# Minibinder design against a self-protective colicin-like immunity protein

The target is a self-protective colicin-like immunity protein from Micromonosporaceae.

Target sequence: MASLIMVRPGRDWQSTGGLFEWTLEYLIPRLGDTKTADWLRMVVAENLGSLWIPDLPDSGKEEIYALLRSGLVAAARDELPEGPGKGDALAQLRELVALTWDDC

Starting binder sequence: SRRKRRRAENMFRRFRRLARAIAKQNGATSLTVIAEYDDDDDYYYVEVVVPGNPELAERIALNGEAIIRALKQ

The two are predicted to dock like this:
Amino acid sequence: MASLIMVRPGRDWQSTGGLFEWTLEYLIPRLGDTKTADWLRMVVAENLGSLWIPDLPDSGKEEIYALLRSGLVAAARDELPEGPGKGDALAQLRELVALTWDDC
Amino acid sequence: SRRKRRRAENMFRRFRRLARAIAKQNGATSLTVIAEYDDDDDYYYVEVVVPGNPELAERIALNGEAIIRALKQ
């Protein structure tokens, strides 16, 4: 089942449910904003399959963008299992990071 | 098609659950969400009503439109 992140208005990113969940689990322990971390935990726990970043409080939203840009792909390279799909997953995560920028 | 309808129904079910969670977080005590795919006309429909809070209803509906964009890809 496909999962979705609305990264910015009109800029949607689709993934498998597994990659979506992994991405949220990367963010959750790194987020300092506890309300945002709790919201992401609820999305995962309830299996909602969708995260709408622009609807989050401004402080949590900007923290998510910064965390995605600073470490997502490096963490994925280290943590995702080796196999034929890893390269495609890394490329997809790089696309997610690219969508965080306003002028793209 | 049957695949297209099934995909839409699965995503809309999750959307309605998320919409209820968003409404609850914002203090709404009632929420009406219509999210459907008309297989005959190949048409997707979302309508959200939050009594007393039309701005919240609009935000939820915009997220429903993102679901529709994903379904059309």
């Amino acid at each position: 089942m496909a999962s979705l992140i609305m990264v910015r208005p009109g800029r949607d990113w689709q993934s498998t449910g597994g990659l979506f969940e992994w991405t949220l689990e990367y963010l959750i322990p790194r987020l300092g904003d506890t309300k945002t971390a709790d919201w992401l935990r609820m999305v995962v726990a309830e299996n909602l399959g969708s995260l709408w970043i622009p609807d989050l409080p401004d402080s949590g939203k900007e923290e998510i963008y910064a965390l995605l840009r600073s470490g997502l792909v490096a963490a994925a390279r280290d943590e995702l299992p080796e196999g034929p799909g890893k390269g495609d997953a890394l490329a997809q995560l790089r696309e997610l990071v690219a969508l965080t920028w306003d002028d793209c | 098609s049957r695949r297209k309808r099934r995909r839409a129904e699965n995503m809309f079910r999750r959307f309605r659950r998320l919409a209820r969670a968003i409404a609850k977080q914002n203090g709404a005590t009632s929420l009406t969400v219509i999210a459907e795919y008309d297989d005959d006309d190949d048409y997707y429909y979302v309508e959200v009503v939050v009594p007393g809070n039309p701005e919240l209803a609009e935000r939820i509906a915009l997220n429903g439109e993102a679901i529709i964009r994903a379904l059309k890809q």

All structures and outcomes here are computed rather than measured, with each effect judged at a predicted binding interface.

## The binder's C-terminus

The first step, Q73->N, is predicted to be neutral. Binder Q73 hydrogen-bonds to target Q14, whereas asparagine, one methylene shorter, only grazes it. That bond appears to add little, and the starting design remains the running best.

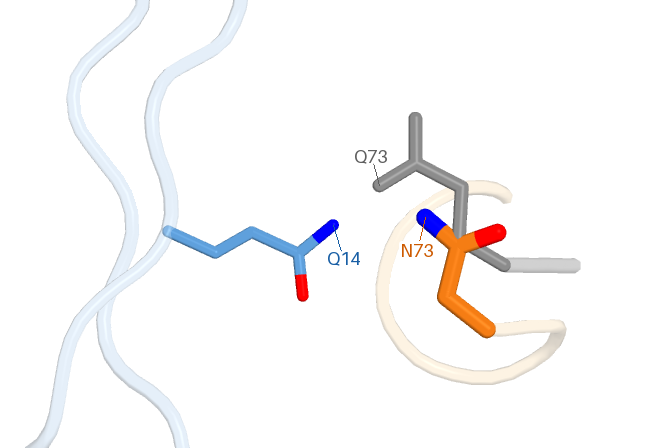
Binder Q73->N beside target Q14, with the old side chain in gray, the new one in orange and the target in blue. Dashes in these pictures mark polar contacts in a single prediction; the discussion ignores those that don't recur across predictions.

## Helix 1 at target residues E46 to W52

R17->N is also predicted to be neutral and is not kept. Binder R17 forms a salt bridge with target E46, hydrogen-bonds to its backbone and lies against target L48; asparagine retains only a faint touch on L48. Elsewhere, binder R14 gains a hydrogen bond to the L48 backbone, while binder A70 leaves target Q14. The new bond may offset the losses, or the salt bridge may be worth little.

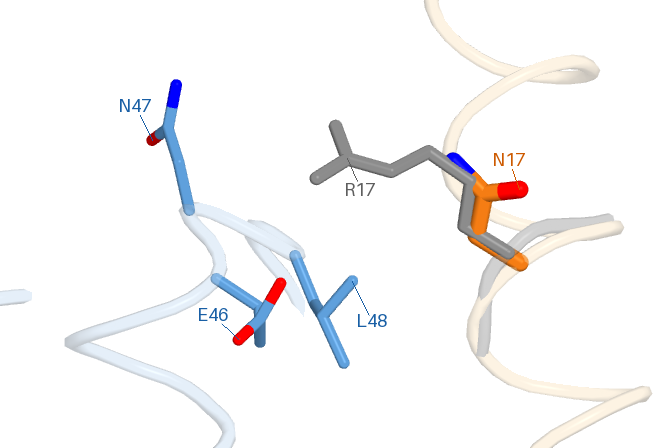
Binder R17->N with target E46, N47 and L48.

The mutation L18->W is predicted to be deleterious. Binder L18 nestles against target L48, S50 and W52, and with tryptophan there the binder cannot be placed reliably. The indole is probably too bulky for this space, and leucine stays.

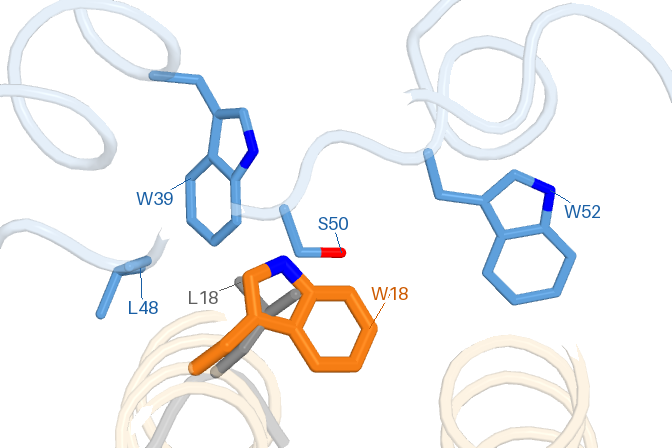
Binder L18->W among target W39, L48, S50 and W52.

For R14->E, the predicted effect is deleterious. Binder R14 rests on target M1 and L48 and hydrogen-bonds to the backbone of target N47, while the variant has no dependable binding mode. Glutamate is shorter, oppositely charged and unable to donate a hydrogen bond to a backbone carbonyl, any of which could matter.

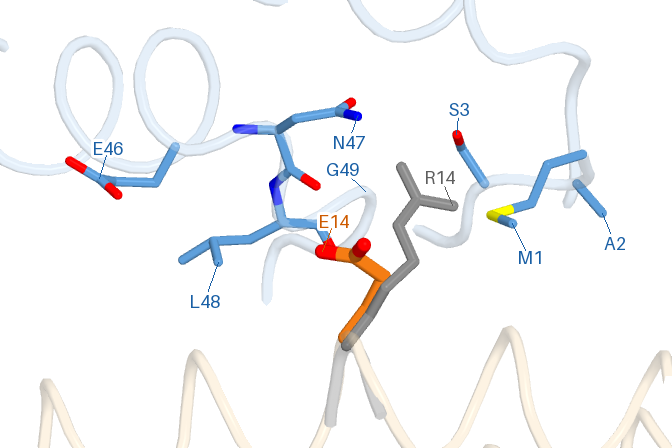
Binder R14->E, overlaid on the earlier pose, with target M1, E46, N47 and L48.

An aromatic residue at the same position, R14->F, is predicted to be strongly deleterious. The model no longer settles on a trustworthy complex. Phenylalanine could in principle cover target M1 and L48, but its rigid ring cannot replace the bond to N47, suggesting that nonpolar surface is not enough. The running best keeps R14.

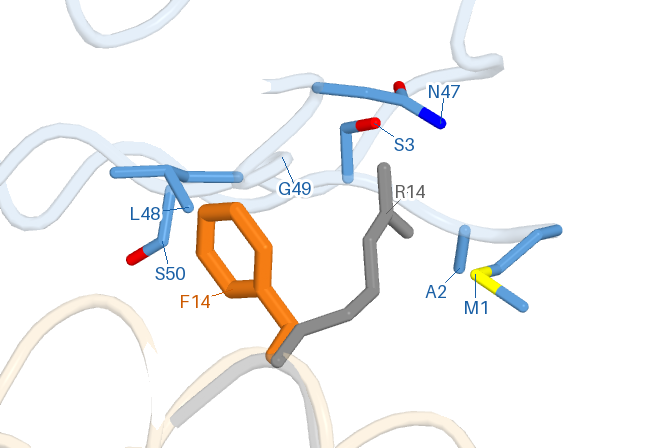
Binder R14->F, overlaid on the earlier pose, with target M1, N47, L48 and S50.

## Helix 2 at target D12

R69->S is predicted to be deleterious and is dropped. Binder R69 makes a salt bridge with target D12, which a short, uncharged serine cannot reproduce, and the variant's placement is uncertain. This charge pair seems more important than the one between binder R17 and target E46.

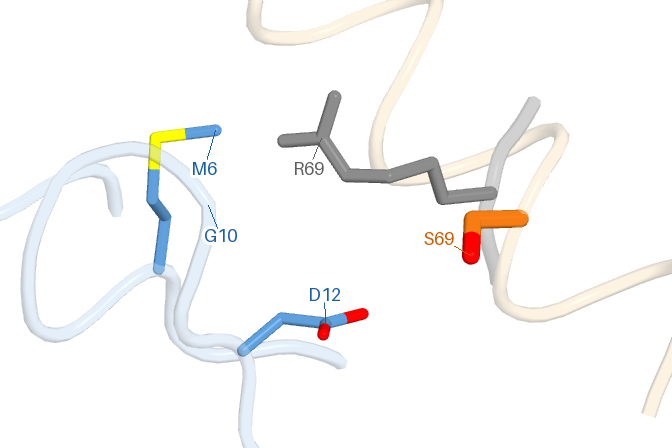
Binder R69->S near target M6, G10 and D12.

## Helix 1 at target M1 and N47

The next step, R14->I, is predicted to be strongly deleterious. Arginine's contacts with target M1, N47 and L48 give way to a complex too uncertain to interpret. Isoleucine lacks both the reach and the polar tip of arginine, which may explain the loss.

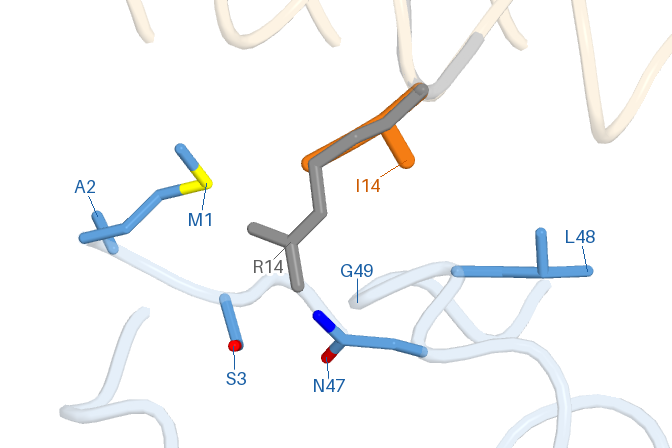
Binder R14->I, overlaid on the earlier pose, with target M1, N47 and L48.

R14->V is likewise predicted to be strongly deleterious, so the starting design is still the running best. Again no reliable arrangement replaces the contacts with target M1, N47 and L48. The acidic, aromatic and branched replacements all lack a positive charge and a side-chain hydrogen-bond donor, so the site plausibly needs one or both on a long, flexible arm.

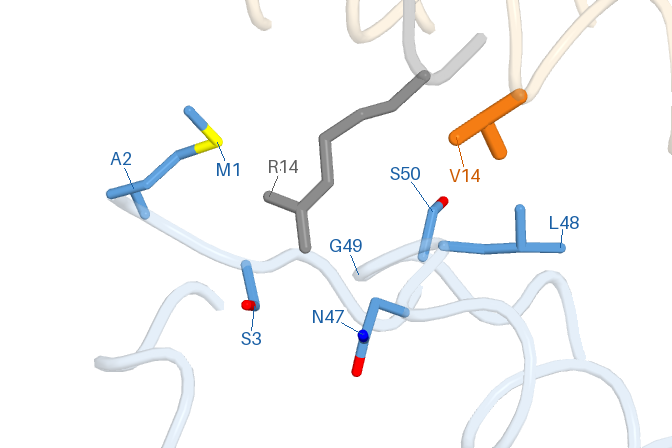
Binder R14->V with target M1, N47, L48 and S50.

## The ends of helix 1

The mutation Q25->R is predicted to be beneficial and enters the running best. Binder Q25 leans on target W39; arginine preserves that contact and adds a salt bridge to target D55. Its long side chain can lie along an indole while presenting a charge to a nearby carboxylate. This gain apparently outweighs the loss of contact between binder A70 and target Q14.

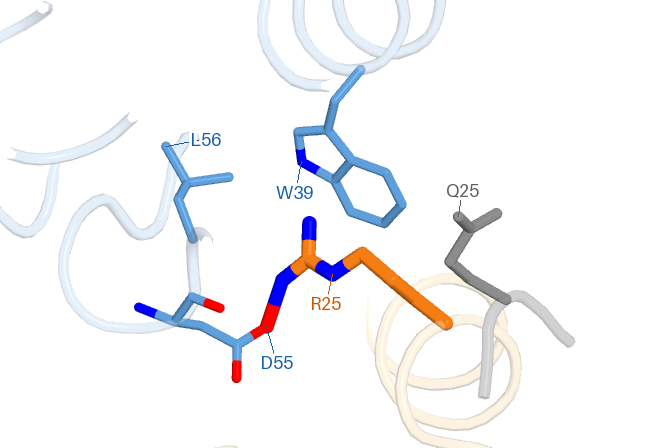
Binder Q25->R with target W39, D55 and L56.

Added to that design, N10->F is predicted to be beneficial and is carried forward. Binder N10 touches target M1, yet the phenylalanine has no consistent target partner in this model. The gains appear on helix 2, where binder A66 meets target L4 and binder A70 returns to target Q14. Local contacts do not explain the result, though phenylalanine may suit the helix better than asparagine and subtly change how the binder sits.

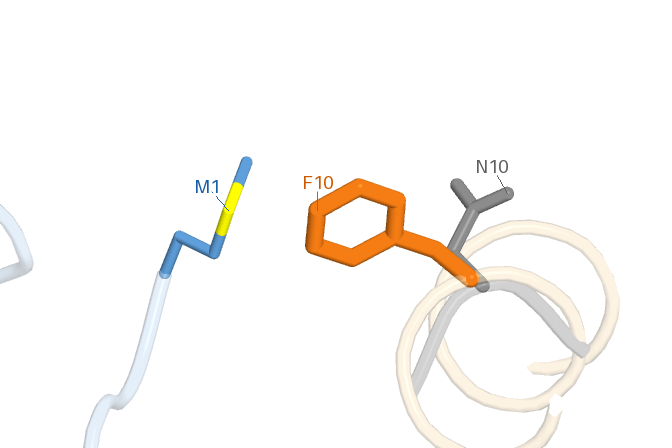
Binder N10->F beside target M1.

## Helix 2 and the binder's first strand

L62->E is predicted to be strongly deleterious and is discarded. Binder L62 only brushes target M6 and W52, and glutamate holds no lasting contact. The binder shifts, losing the packing of its R59, A66 and A70 against target W52, L4 and Q14, respectively. A charge is probably costly beside this nonpolar patch, even where the original contact is light.

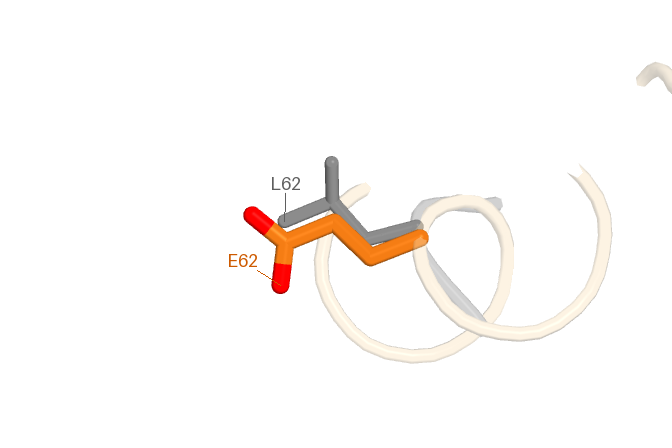
Binder L62->E, with the old binder overlaid on the new pose and no target residue near enough to draw.

On strand 1, A35->I is predicted to be deleterious, leaving the running best unchanged. Neither side chain steadily engages the target, but binder A66 loses its contact with target L4. The effect is presumably indirect, perhaps because the larger residue disturbs the binder's own packing.

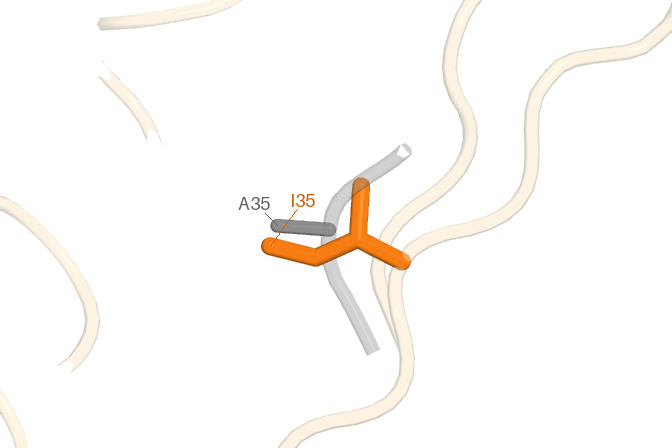
Binder A35->I, with no target residue near enough to draw.

## The helices at target W39 and W52

The step A21->H is predicted to be beneficial and joins the running best. Binder A21 contacts target W39, whereas histidine spans W39 and M42 and hydrogen-bonds to target E46. Binder N63 also gains contact with target M6, while binder R17 gives up its bond to the E46 backbone. An imidazole offers both a flat face and a polar edge, which likely suits this boundary between nonpolar and acidic residues.

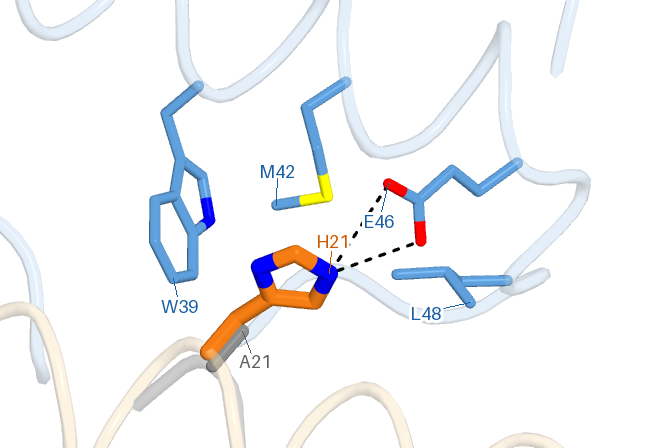
Binder A21->H with target W39, M42, E46 and L48.

With N63->L, the predicted effect is strongly deleterious, and asparagine is retained. Binder N63 sits against target M6 and W52, but the leucine variant finds no convincing placement. Those nonpolar neighbours would seem to welcome leucine, so the contacts leave the result unexplained; asparagine's smaller size or polar amide may matter.

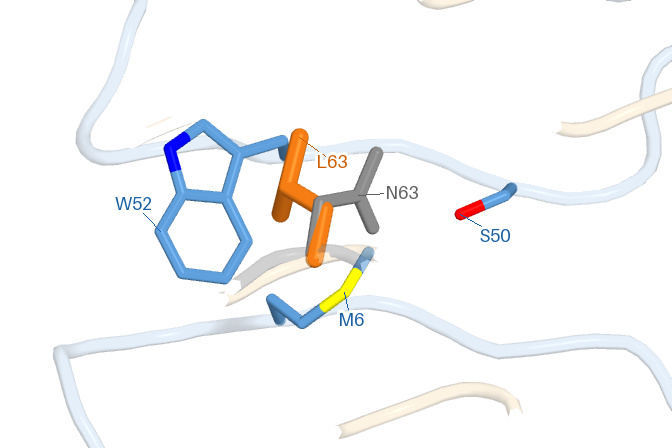
Binder N63->L, overlaid on the earlier pose, with target M6, S50 and W52.

## The binder's termini

R5->A, early in helix 1, is predicted to be neutral and is not adopted. Neither arginine nor alanine makes a persistent target contact here, consistent with a position outside the interface.

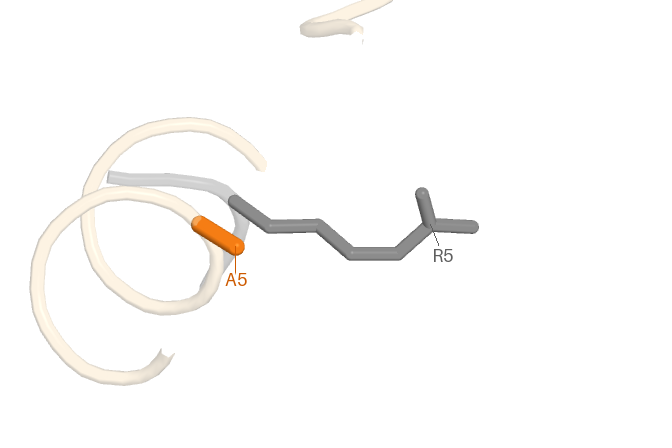
Binder R5->A, with no target residue near enough to draw.

Repeated on the current running best, Q73->N is again predicted to be neutral, and glutamine stays. The hydrogen bond to target Q14 dwindles to a glancing contact, and binder N63 parts from target M6. Neither interaction appears decisive.

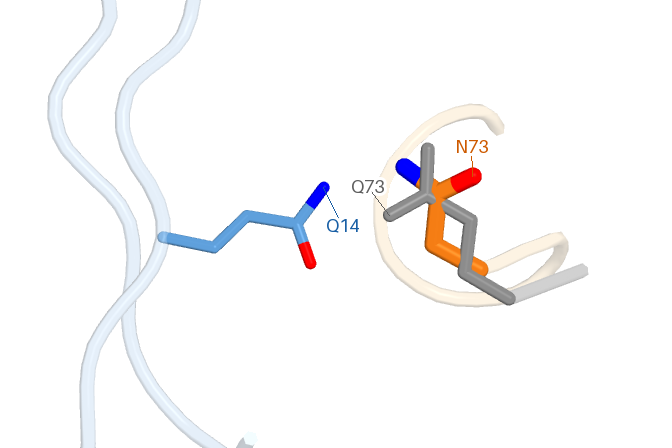
Binder Q73->N beside target Q14.

## The middle of helix 1

The mutation L18->I is predicted to be deleterious and is not kept. In the running best, binder L18 lies against target L48 and S50. Isoleucine keeps L48 but trades S50 for W52, and binder R17 recovers its bond to the backbone of target E46. Together with the tryptophan result, this suggests that the site selects for leucine's shape, since even an isomer fares worse.

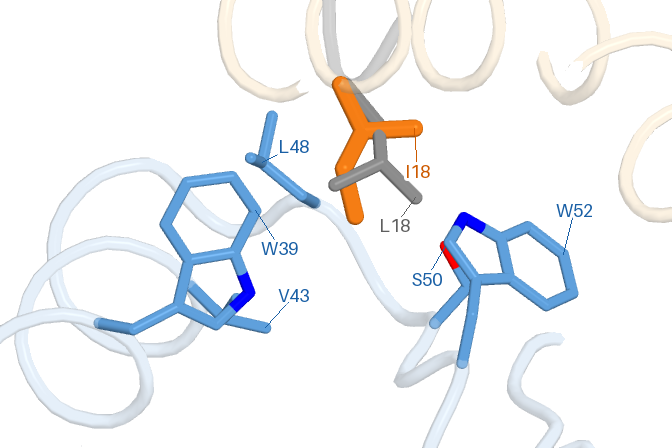
Binder L18->I among target W39, V43, L48, S50 and W52.

## The whole interface

The overall best design carries N10->F, A21->H and Q25->R. Together they are predicted to be strongly beneficial relative to the start, and the interface is modelled with confidence.

Final binder sequence: SRRKRRRAEFMFRRFRRLARHIAKRNGATSLTVIAEYDDDDDYYYVEVVVPGNPELAERIALNGEAIIRALKQ

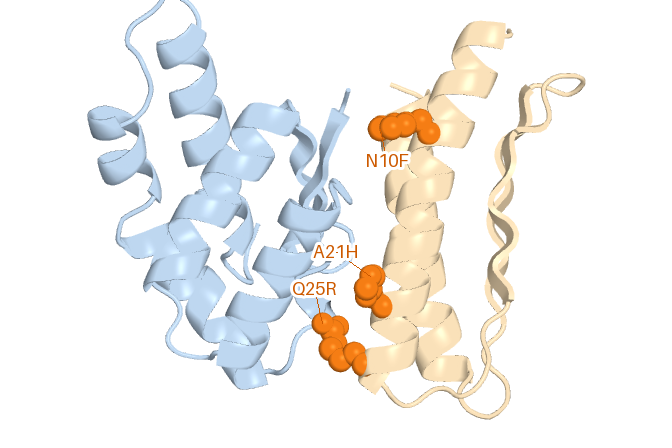
The final complex, with the target in pale blue, the binder in pale orange and the side chains changed by N10->F, A21->H and Q25->R as orange spheres.

On binder helix 1, the predictions favor arginine at 14 to reach the target N47 backbone and leucine at 18 to fit against target L48 and S50. Around target W39, which binder I22 also covers, they favor side chains that combine packing with a polar bond: histidine at 21 for target M42 and E46, and arginine at 25 for target D55. Phenylalanine is preferred to asparagine at 10 and, like binder M11, contacts target M1 in the final model.

On helix 2, they favor leucine at 62 and asparagine at 63 against target W52, and arginine at 69 opposite target D12. Binder positions 5, 17 and 73 tolerate the smaller residues tried. The changes to avoid are acidic or nonpolar replacements at 14, extra bulk or beta-branching at 18, isoleucine at 35, a negative charge at 62, leucine at 63 and loss of the long basic side chain at 69.